The binder covers an arginine-rich surface of the ribonuclease P protein component from Actinomycetota, where helices and loops surround an exposed phenylalanine and part of a β-sheet.

Target sequence: MVSLIGRIHLRHDFRRLRREGRTVRRGPLSLIHCPTGSSVRFAYAIPRIVGPAVVRNRVRRRLRAILNELDRQPGGIAPGDYLVRVSQDVAASSYAELEQCLSDAIIAVANHSPFPPKKQLSDEENTS

Starting 64-residue minibinder: QNPDNEIVPVEVEGVDEDGRRRVRRGLRVTRADAEYLEATQDGMDPAEFERAFRRFLADLEAER

Modelled complex:
Amino acid sequence: MVSLIGRIHLRHDFRRLRREGRTVRRGPLSLIHCPTGSSVRFAYAIPRIVGPAVVRNRVRRRLRAILNELDRQPGGIAPGDYLVRVSQDVAASSYAELEQCLSDAIIAVANHSPFPPKKQLSDEENTS
Amino acid sequence: QNPDNEIVPVEVEGVDEDGRRRVRRGLRVTRADAEYLEATQDGMDPAEFERAFRRFLADLEAER
Repeated sequence: MVSLIGRIHLRHDFRRLRREGRTVRRGPLSLIHCPTGSSVRFAYAIPRIVGPAVVRNRVRRRLRAILNELDRQPGGIAPGDYLVRVSQDVAASSYAELEQCLSDAIIAVANHSPFPPKKQLSDEENTS
Repeated sequence: QNPDNEIVPVEVEGVDEDGRRRVRRGLRVTRADAEYLEATQDGMDPAEFERAFRRFLADLEAER
């Protein structure tokens, strides 16, 4: 299992994403996307009201697992920086519910992105 | 009305001069920055977070 999804570490990238990104809401998830032409990077905002650290870490691991699976699907994930925000009740959602909400959100932001998902890169075997 | 601009307190786990872990209080930042610190602290090992936090403080100083 290989993930191509990176993480947003720098404050200025995070701030730009919050300021300039497009927001979509699905169930307990809000997804903010700022399109780019290159990499896919994610940050996860799981506020303390969700629960103690063990609960928040479980939510983060579920979201990451879902995104890794989506990244392997045909179409992949559109390039850009993403912030996944969650509401207080996210821990009560099933994995399947989170998967559906996150998938729907990813599709919605992709419809407004000028950059194709990286998973559509052509194979070198057809190069002339 | 703009929740991103609300000033909120944050608690940050750091390392003091003696190398011991400490929760630091008293830092007040925008909600946007509080969210950044939360996402960074929970997602990083302590050494990475210490470097990110130092850079964060320098950036705040530069914005004054």

Every structure and outcome here is a computed view of the interface, with nothing measured in a laboratory. Each step makes substitutions in the parent, the best design so far, and is judged against it.

## Step 1: A32F

Binder Ala32, in the first helix, rests against target Arg18. Is predicted binding stronger or weaker with A32F?

Much weaker, so the parent stays. The variant has no reliable placement, leaving no contacts to explain why.

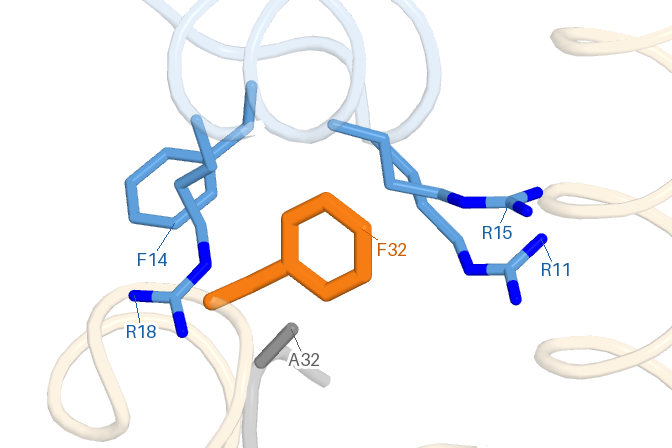
A32F overlaid on the parent's pose near target Phe14, Arg15 and Arg18, with the old side chain gray, the new orange and target residues blue. In every panel, a dashed line is a polar contact in that particular model; the text follows the consensus of the predictions, so the two can differ.

## Step 2: E35A

Binder Glu35, in the first helix, touches target Phe14 and Ala45 and forms salt bridges with Arg18 and Arg85. What does E35A do to binding?

It weakens predicted binding and is dropped. The pose becomes uncertain, plausibly because alanine offers neither the charge nor the reach.

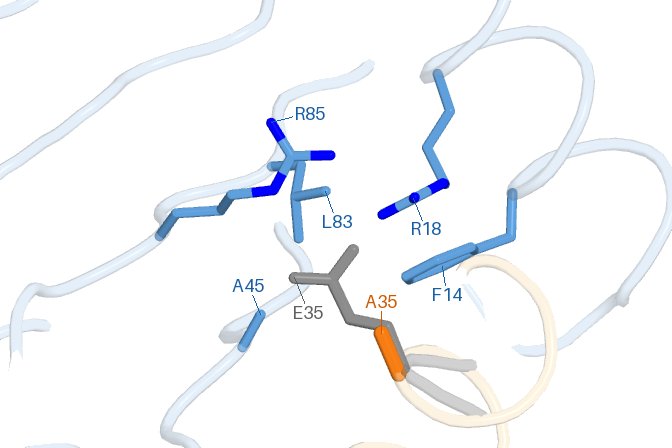
E35A overlaid on the parent's pose near target Phe14, Arg18 and Arg85.

## Step 3: N5D/R28E/D59E

Binder Asn5 (loop) and Arg28 (second strand) lack lasting target contacts, while Asp59 (second helix) grazes target Arg11. How does N5D/R28E/D59E change affinity?

It is predicted to raise it, and this becomes the parent. Glu59 forms a salt bridge with Arg11, while the other two remain unengaged. Longer reach may help, as may added negative charge facing a basic target, but no substitution can be credited alone.

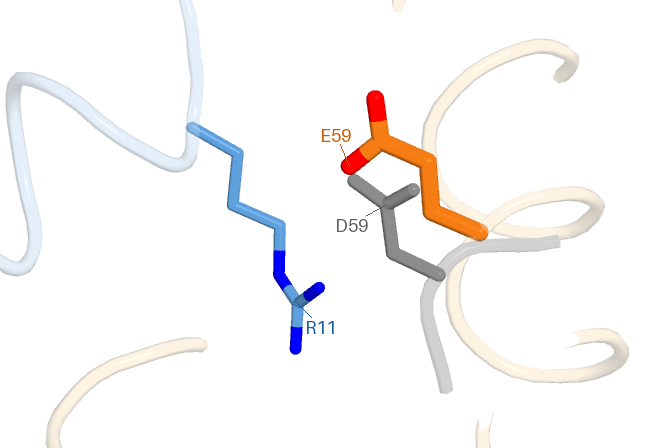
D59E beside target Arg11.

## Step 4: E11R/Y36I/E63A

Binder Glu11 (first strand) makes a backbone hydrogen bond to target Arg48. Binder Tyr36 (first helix) hydrogen-bonds to the target's His9 backbone and touches its Arg11 and Phe14, while binder Glu63 (second helix) pairs with target Arg11 and Arg15. Does E11R/Y36I/E63A give the target a stronger partner?

No, a far weaker one is predicted, with no settled pose, and the parent stays. Lost charge pairing and the missing aromatic ring could both contribute.

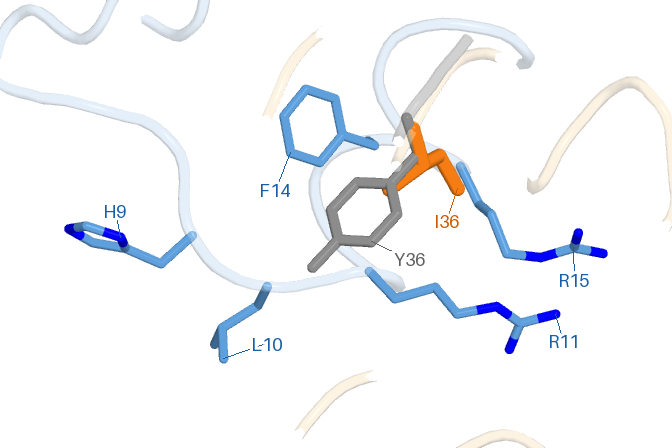
Y36I near target His9, Arg11 and Phe14.

## Step 5: E35M

Binder Glu35 bridges target Arg18 and Arg85, alongside Phe14 and Ala45. How does E35M compare with the parent in affinity?

It falls short in the prediction and is dropped. Methionine touches both arginines without salt bridges, and binder Ala32 loses Arg18. Length apparently cannot replace charge here.

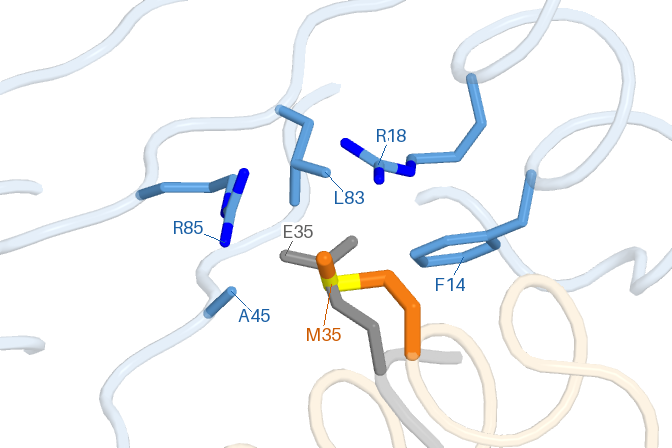
E35M near target Phe14, Arg18 and Arg85.

## Step 6: E59Y

Binder Glu59 forms a salt bridge with target Arg11. What outcome would you predict for complex formation with E59Y?

It is predicted to be disfavoured, so Glu59 stays. Tyrosine finds no lasting partner, and binder Glu63 loses its bridge to target Arg15, suggesting that an acid suits this spot better.

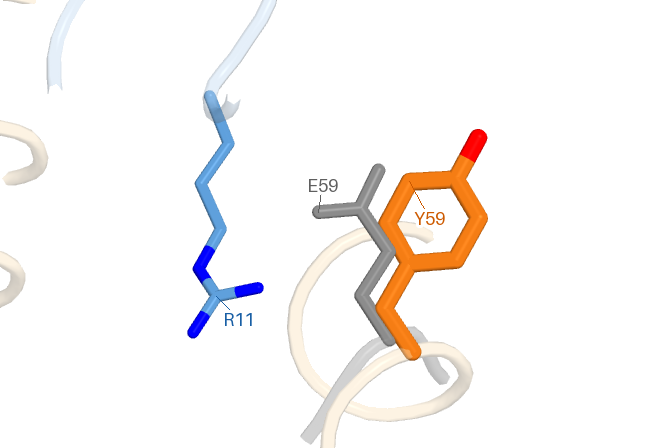
E59Y beside target Arg11.

## Step 7: R31Y/A39M/M44Q

In the binder's first helix, Arg31 brushes target Arg18 and Ala39 sits against target Phe14. Binder Met44, in a loop, skims target Arg7 and His9. Is binding stronger or weaker with R31Y/A39M/M44Q?

Much weaker, by prediction, and the parent stays. No dependable pose emerges. Crowding at position 39 is one possible cause, though the three effects cannot be separated.

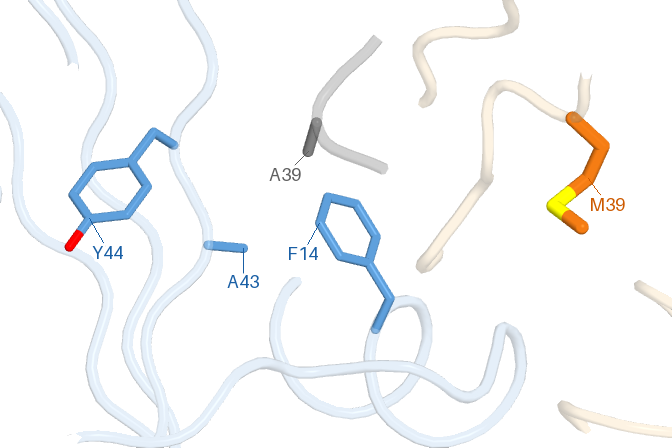
A39M overlaid on the parent's pose near target Phe14, Ala43 and Tyr44.

## Step 8: Y36E/G43A/E63V

Binder Tyr36 engages target His9, Arg11 and Phe14. The backbone of binder loop residue Gly43 hydrogen-bonds to target Arg7, and binder Glu63 pairs with target Arg11 and Arg15. What does Y36E/G43A/E63V do to binding?

It greatly weakens modelled binding and is discarded. Placement is uncertain, perhaps because three attachment points change together.

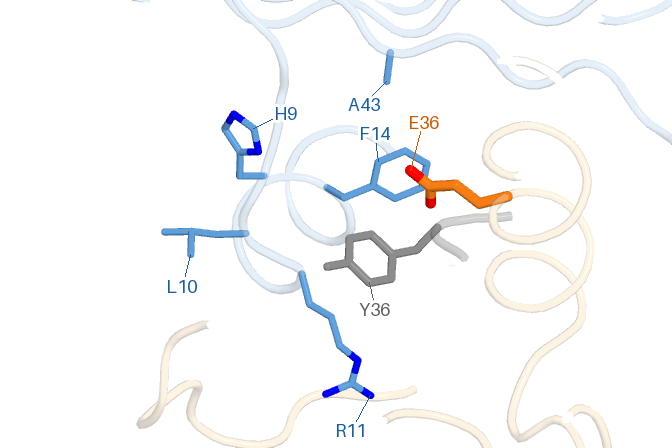
Y36E overlaid on the parent's pose near target His9, Arg11 and Phe14.

## Step 9: E59Y/L60I/E63Q

On the binder's second helix, Glu59 pairs with target Arg11, Leu60 grazes it, and Glu63 bridges it and target Arg15. How does E59Y/L60I/E63Q change affinity?

Predicted affinity drops sharply, the pose is unresolved, and the parent stays. The loss exceeds that of E59Y alone, possibly because a second acid disappears.

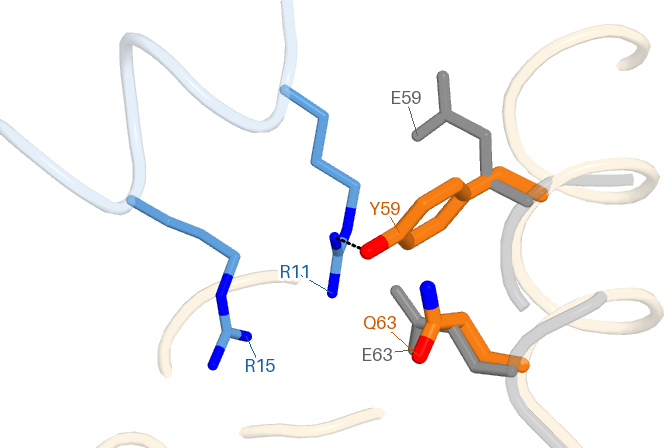
E59Y/E63Q near target Arg11 and Arg15.

## Step 10: A32F

Binder Ala32 still touches target Arg18, in a parent now carrying N5D/R28E/D59E. What do you expect A32F to do to complex formation?

It is predicted to be strongly favoured, making this the new parent. Phe32 lies against target Phe14, Arg15 and Arg18. Binder Glu38 gains target Ala45 and Ile46, and binder Ala39 gains Ala45, although the Glu63 bridge to Arg15 goes.

The ring probably suits both its aromatic neighbour and the arginines' flat ends and hydrocarbon stems. The same substitution fared badly in step 1, so its value depends on the rest of the binder. Perhaps the added acids steady the pose.

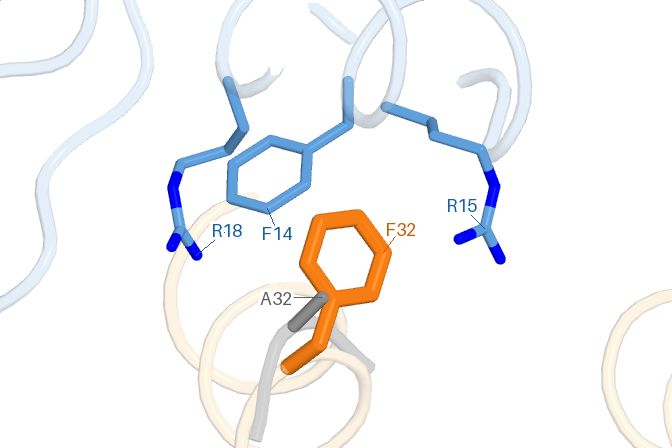
A32F beside target Phe14, Arg15 and Arg18.

## Step 11: M44F

Binder Met44 lightly contacts target His9. Is binding stronger or weaker with M44F?

Predicted binding is much weaker, so Met44 stays. Phe44 makes a backbone hydrogen bond to target Asn57, while binder Glu38 loses target Ala45. The ring may shift how the binder sits.

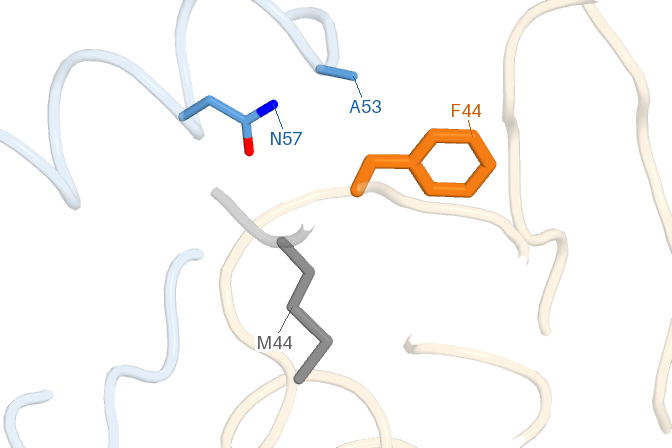
M44F near target Ala53 and Asn57, with the parent overlaid on the new pose.

## Step 12: E11H

Binder Glu11 now forms a salt bridge with target Arg48. What does E11H do to binding?

Nothing notable: predicted binding holds steady, and the parent is retained. Histidine only brushes Arg48, so this bridge seems dispensable.

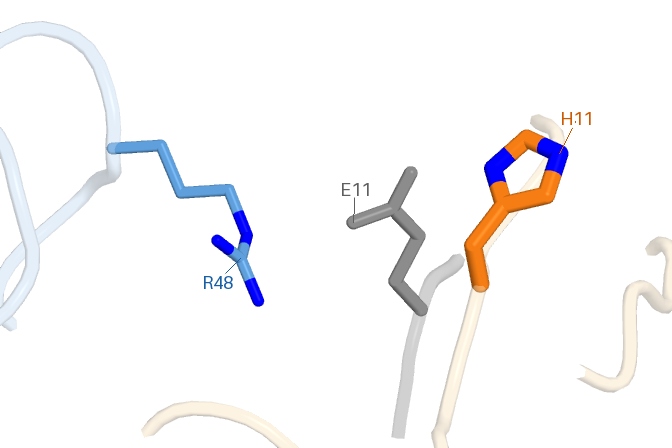
E11H beside target Arg48.

## Step 13: T40F

Binder Thr40, in the first helix, nestles against target Ile8 and Phe14. How does T40F change affinity?

It lowers computed affinity greatly and is dropped. Phe40 holds no stable contact, and binder Ala39 loses target Ala45, although binder Asp42 gains a bridge to target Arg64. The ring is probably too large for threonine's space.

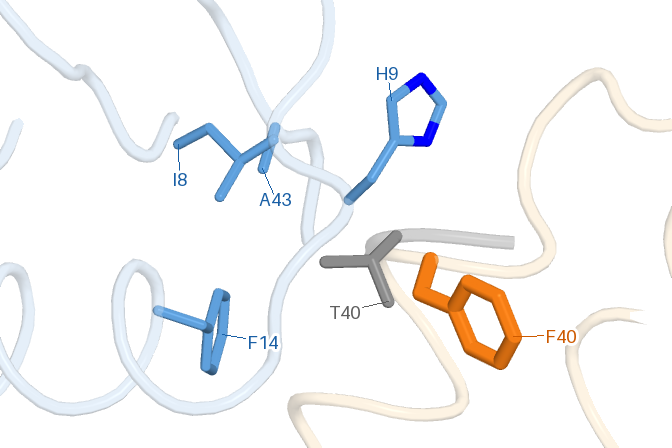
T40F near target Ile8 and Phe14.

## Step 14: F32Y

Binder Phe32 contacts target Phe14, Arg15 and Arg18. Does F32Y give the target a stronger partner?

No, a far weaker one is predicted, so Phe32 stays. Tyrosine keeps both arginines and hydrogen-bonds to the Arg15 backbone, but leaves Phe14. Binder Gly43 and Glu63 regain target Arg7 and Arg15 respectively, while binder Glu38 and Ala39 lose target Ile46 and Ala45. Satisfying the hydroxyl may pull the helix away from more valuable nonpolar contacts.

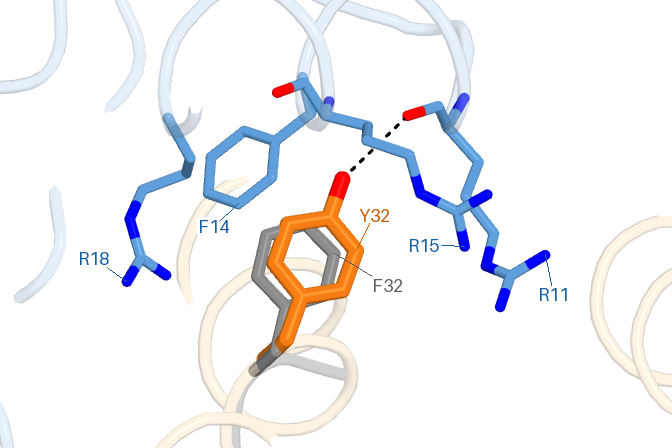
F32Y beside target Phe14, Arg15 and Arg18.

## Step 15: E38K

Binder Glu38, in the first helix, lies along target Ala45 and Ile46. How does E38K compare with the parent in affinity?

It is predicted to fall far short, with no convincing pose, and is discarded. Nearby target arginines may repel the lysine.

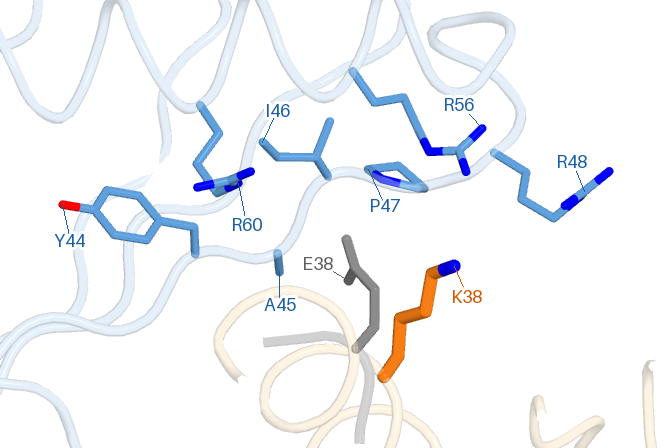
E38K near target Ala45, Ile46, Arg56 and Arg60.

## Step 16: Q41M

Binder Gln41, late in the first helix, has no persistent target contact. What would you predict for complex formation with Q41M?

It is predicted to be favoured, and the substitution is carried forward. Met41 is no more engaged, so contacts do not explain the gain.

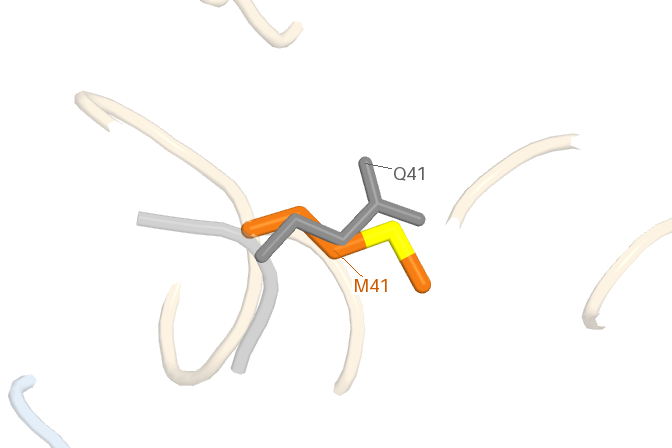
Q41M, with no target residue close enough to draw.

## Step 17: Y36N

Binder Tyr36 hydrogen-bonds to the target backbone at His9 and Arg11 and leans on Leu10, Arg11 and Phe14. Is binding stronger or weaker with Y36N?

Much weaker in the prediction, with no reliable placement, so Tyr36 stays. Asparagine is probably too short to reach the same partners or cover the ring's surface.

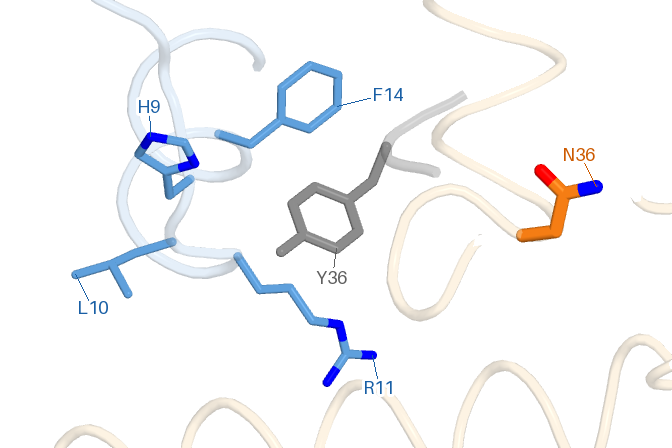
Y36N overlaid on the parent's pose near target His9, Leu10, Arg11 and Phe14.

## Step 18: E35R

Binder Glu35 still pairs with target Arg18 and Arg85 and touches Phe14 and Ala45. What does E35R do to binding?

It severely weakens predicted binding, unsettles the pose and is dropped. Charge repulsion is likely. Together with the alanine and methionine variants, this points to a need for an acid.

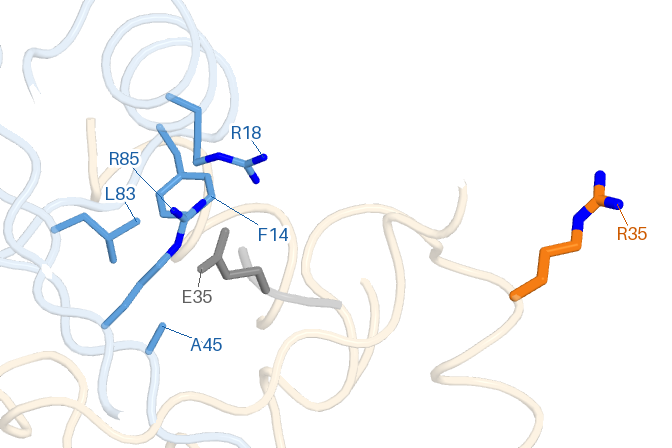
E35R overlaid on the parent's pose near target Arg18 and Arg85.

## Step 19: A39L

Binder Ala39 fits against target Phe14 and Ala45 and shares a backbone-to-backbone hydrogen bond with target Tyr44. How does A39L change affinity?

Expected affinity falls steeply, no clear pose remains, and the parent stays. Leucine probably prevents the helix's close approach, consistent with the variant containing A39M.

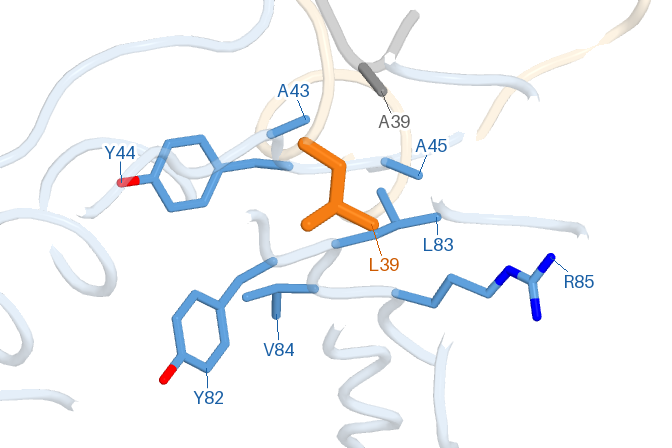
A39L overlaid on the parent's pose near target Ala43, Tyr44 and Ala45.

## What this target wants

The best design is the one from step 16, carrying N5D/R28E/A32F/Q41M/D59E. It is predicted to bind far better than the start, with a confidently modelled interface.

Final sequence: QNPDDEIVPVEVEGVDEDGRRRVRRGLEVTRFDAEYLEATMDGMDPAEFERAFRRFLAELEAER

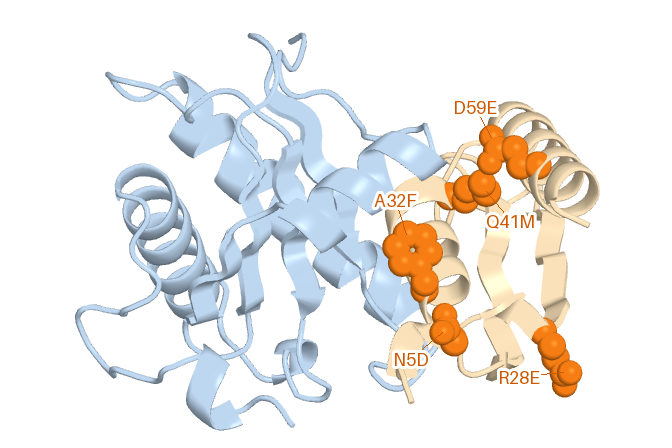
The final complex, with the target pale blue, the binder pale orange and side chains that differ from the start as orange spheres.

The predictions favour a binder whose first helix closely covers target Phe14. That calls for phenylalanine at binder position 32 (given N5D/R28E/D59E), tyrosine at 36 for ring contact and hydrogen bonds to the target backbone, and small side chains at 39 and 40. Methionine at 41 is also favoured, for unclear reasons.

Around this core, they favour acids facing arginines, most clearly binder Glu35 between target Arg18 and Arg85, along with binder Glu38 and Glu59. In the final model, binder Asp33 and Glu63 also pair with target Arg11, and binder Asp42 with target Arg56 and Arg60, though none of these three is tested alone.

On the binder, the predictions argue against positive charge at 35 or 38, losing the acid at 35 or 59, removing the ring at 36, adding bulk at 39, 40 or 44, and adding a hydroxyl to Phe32.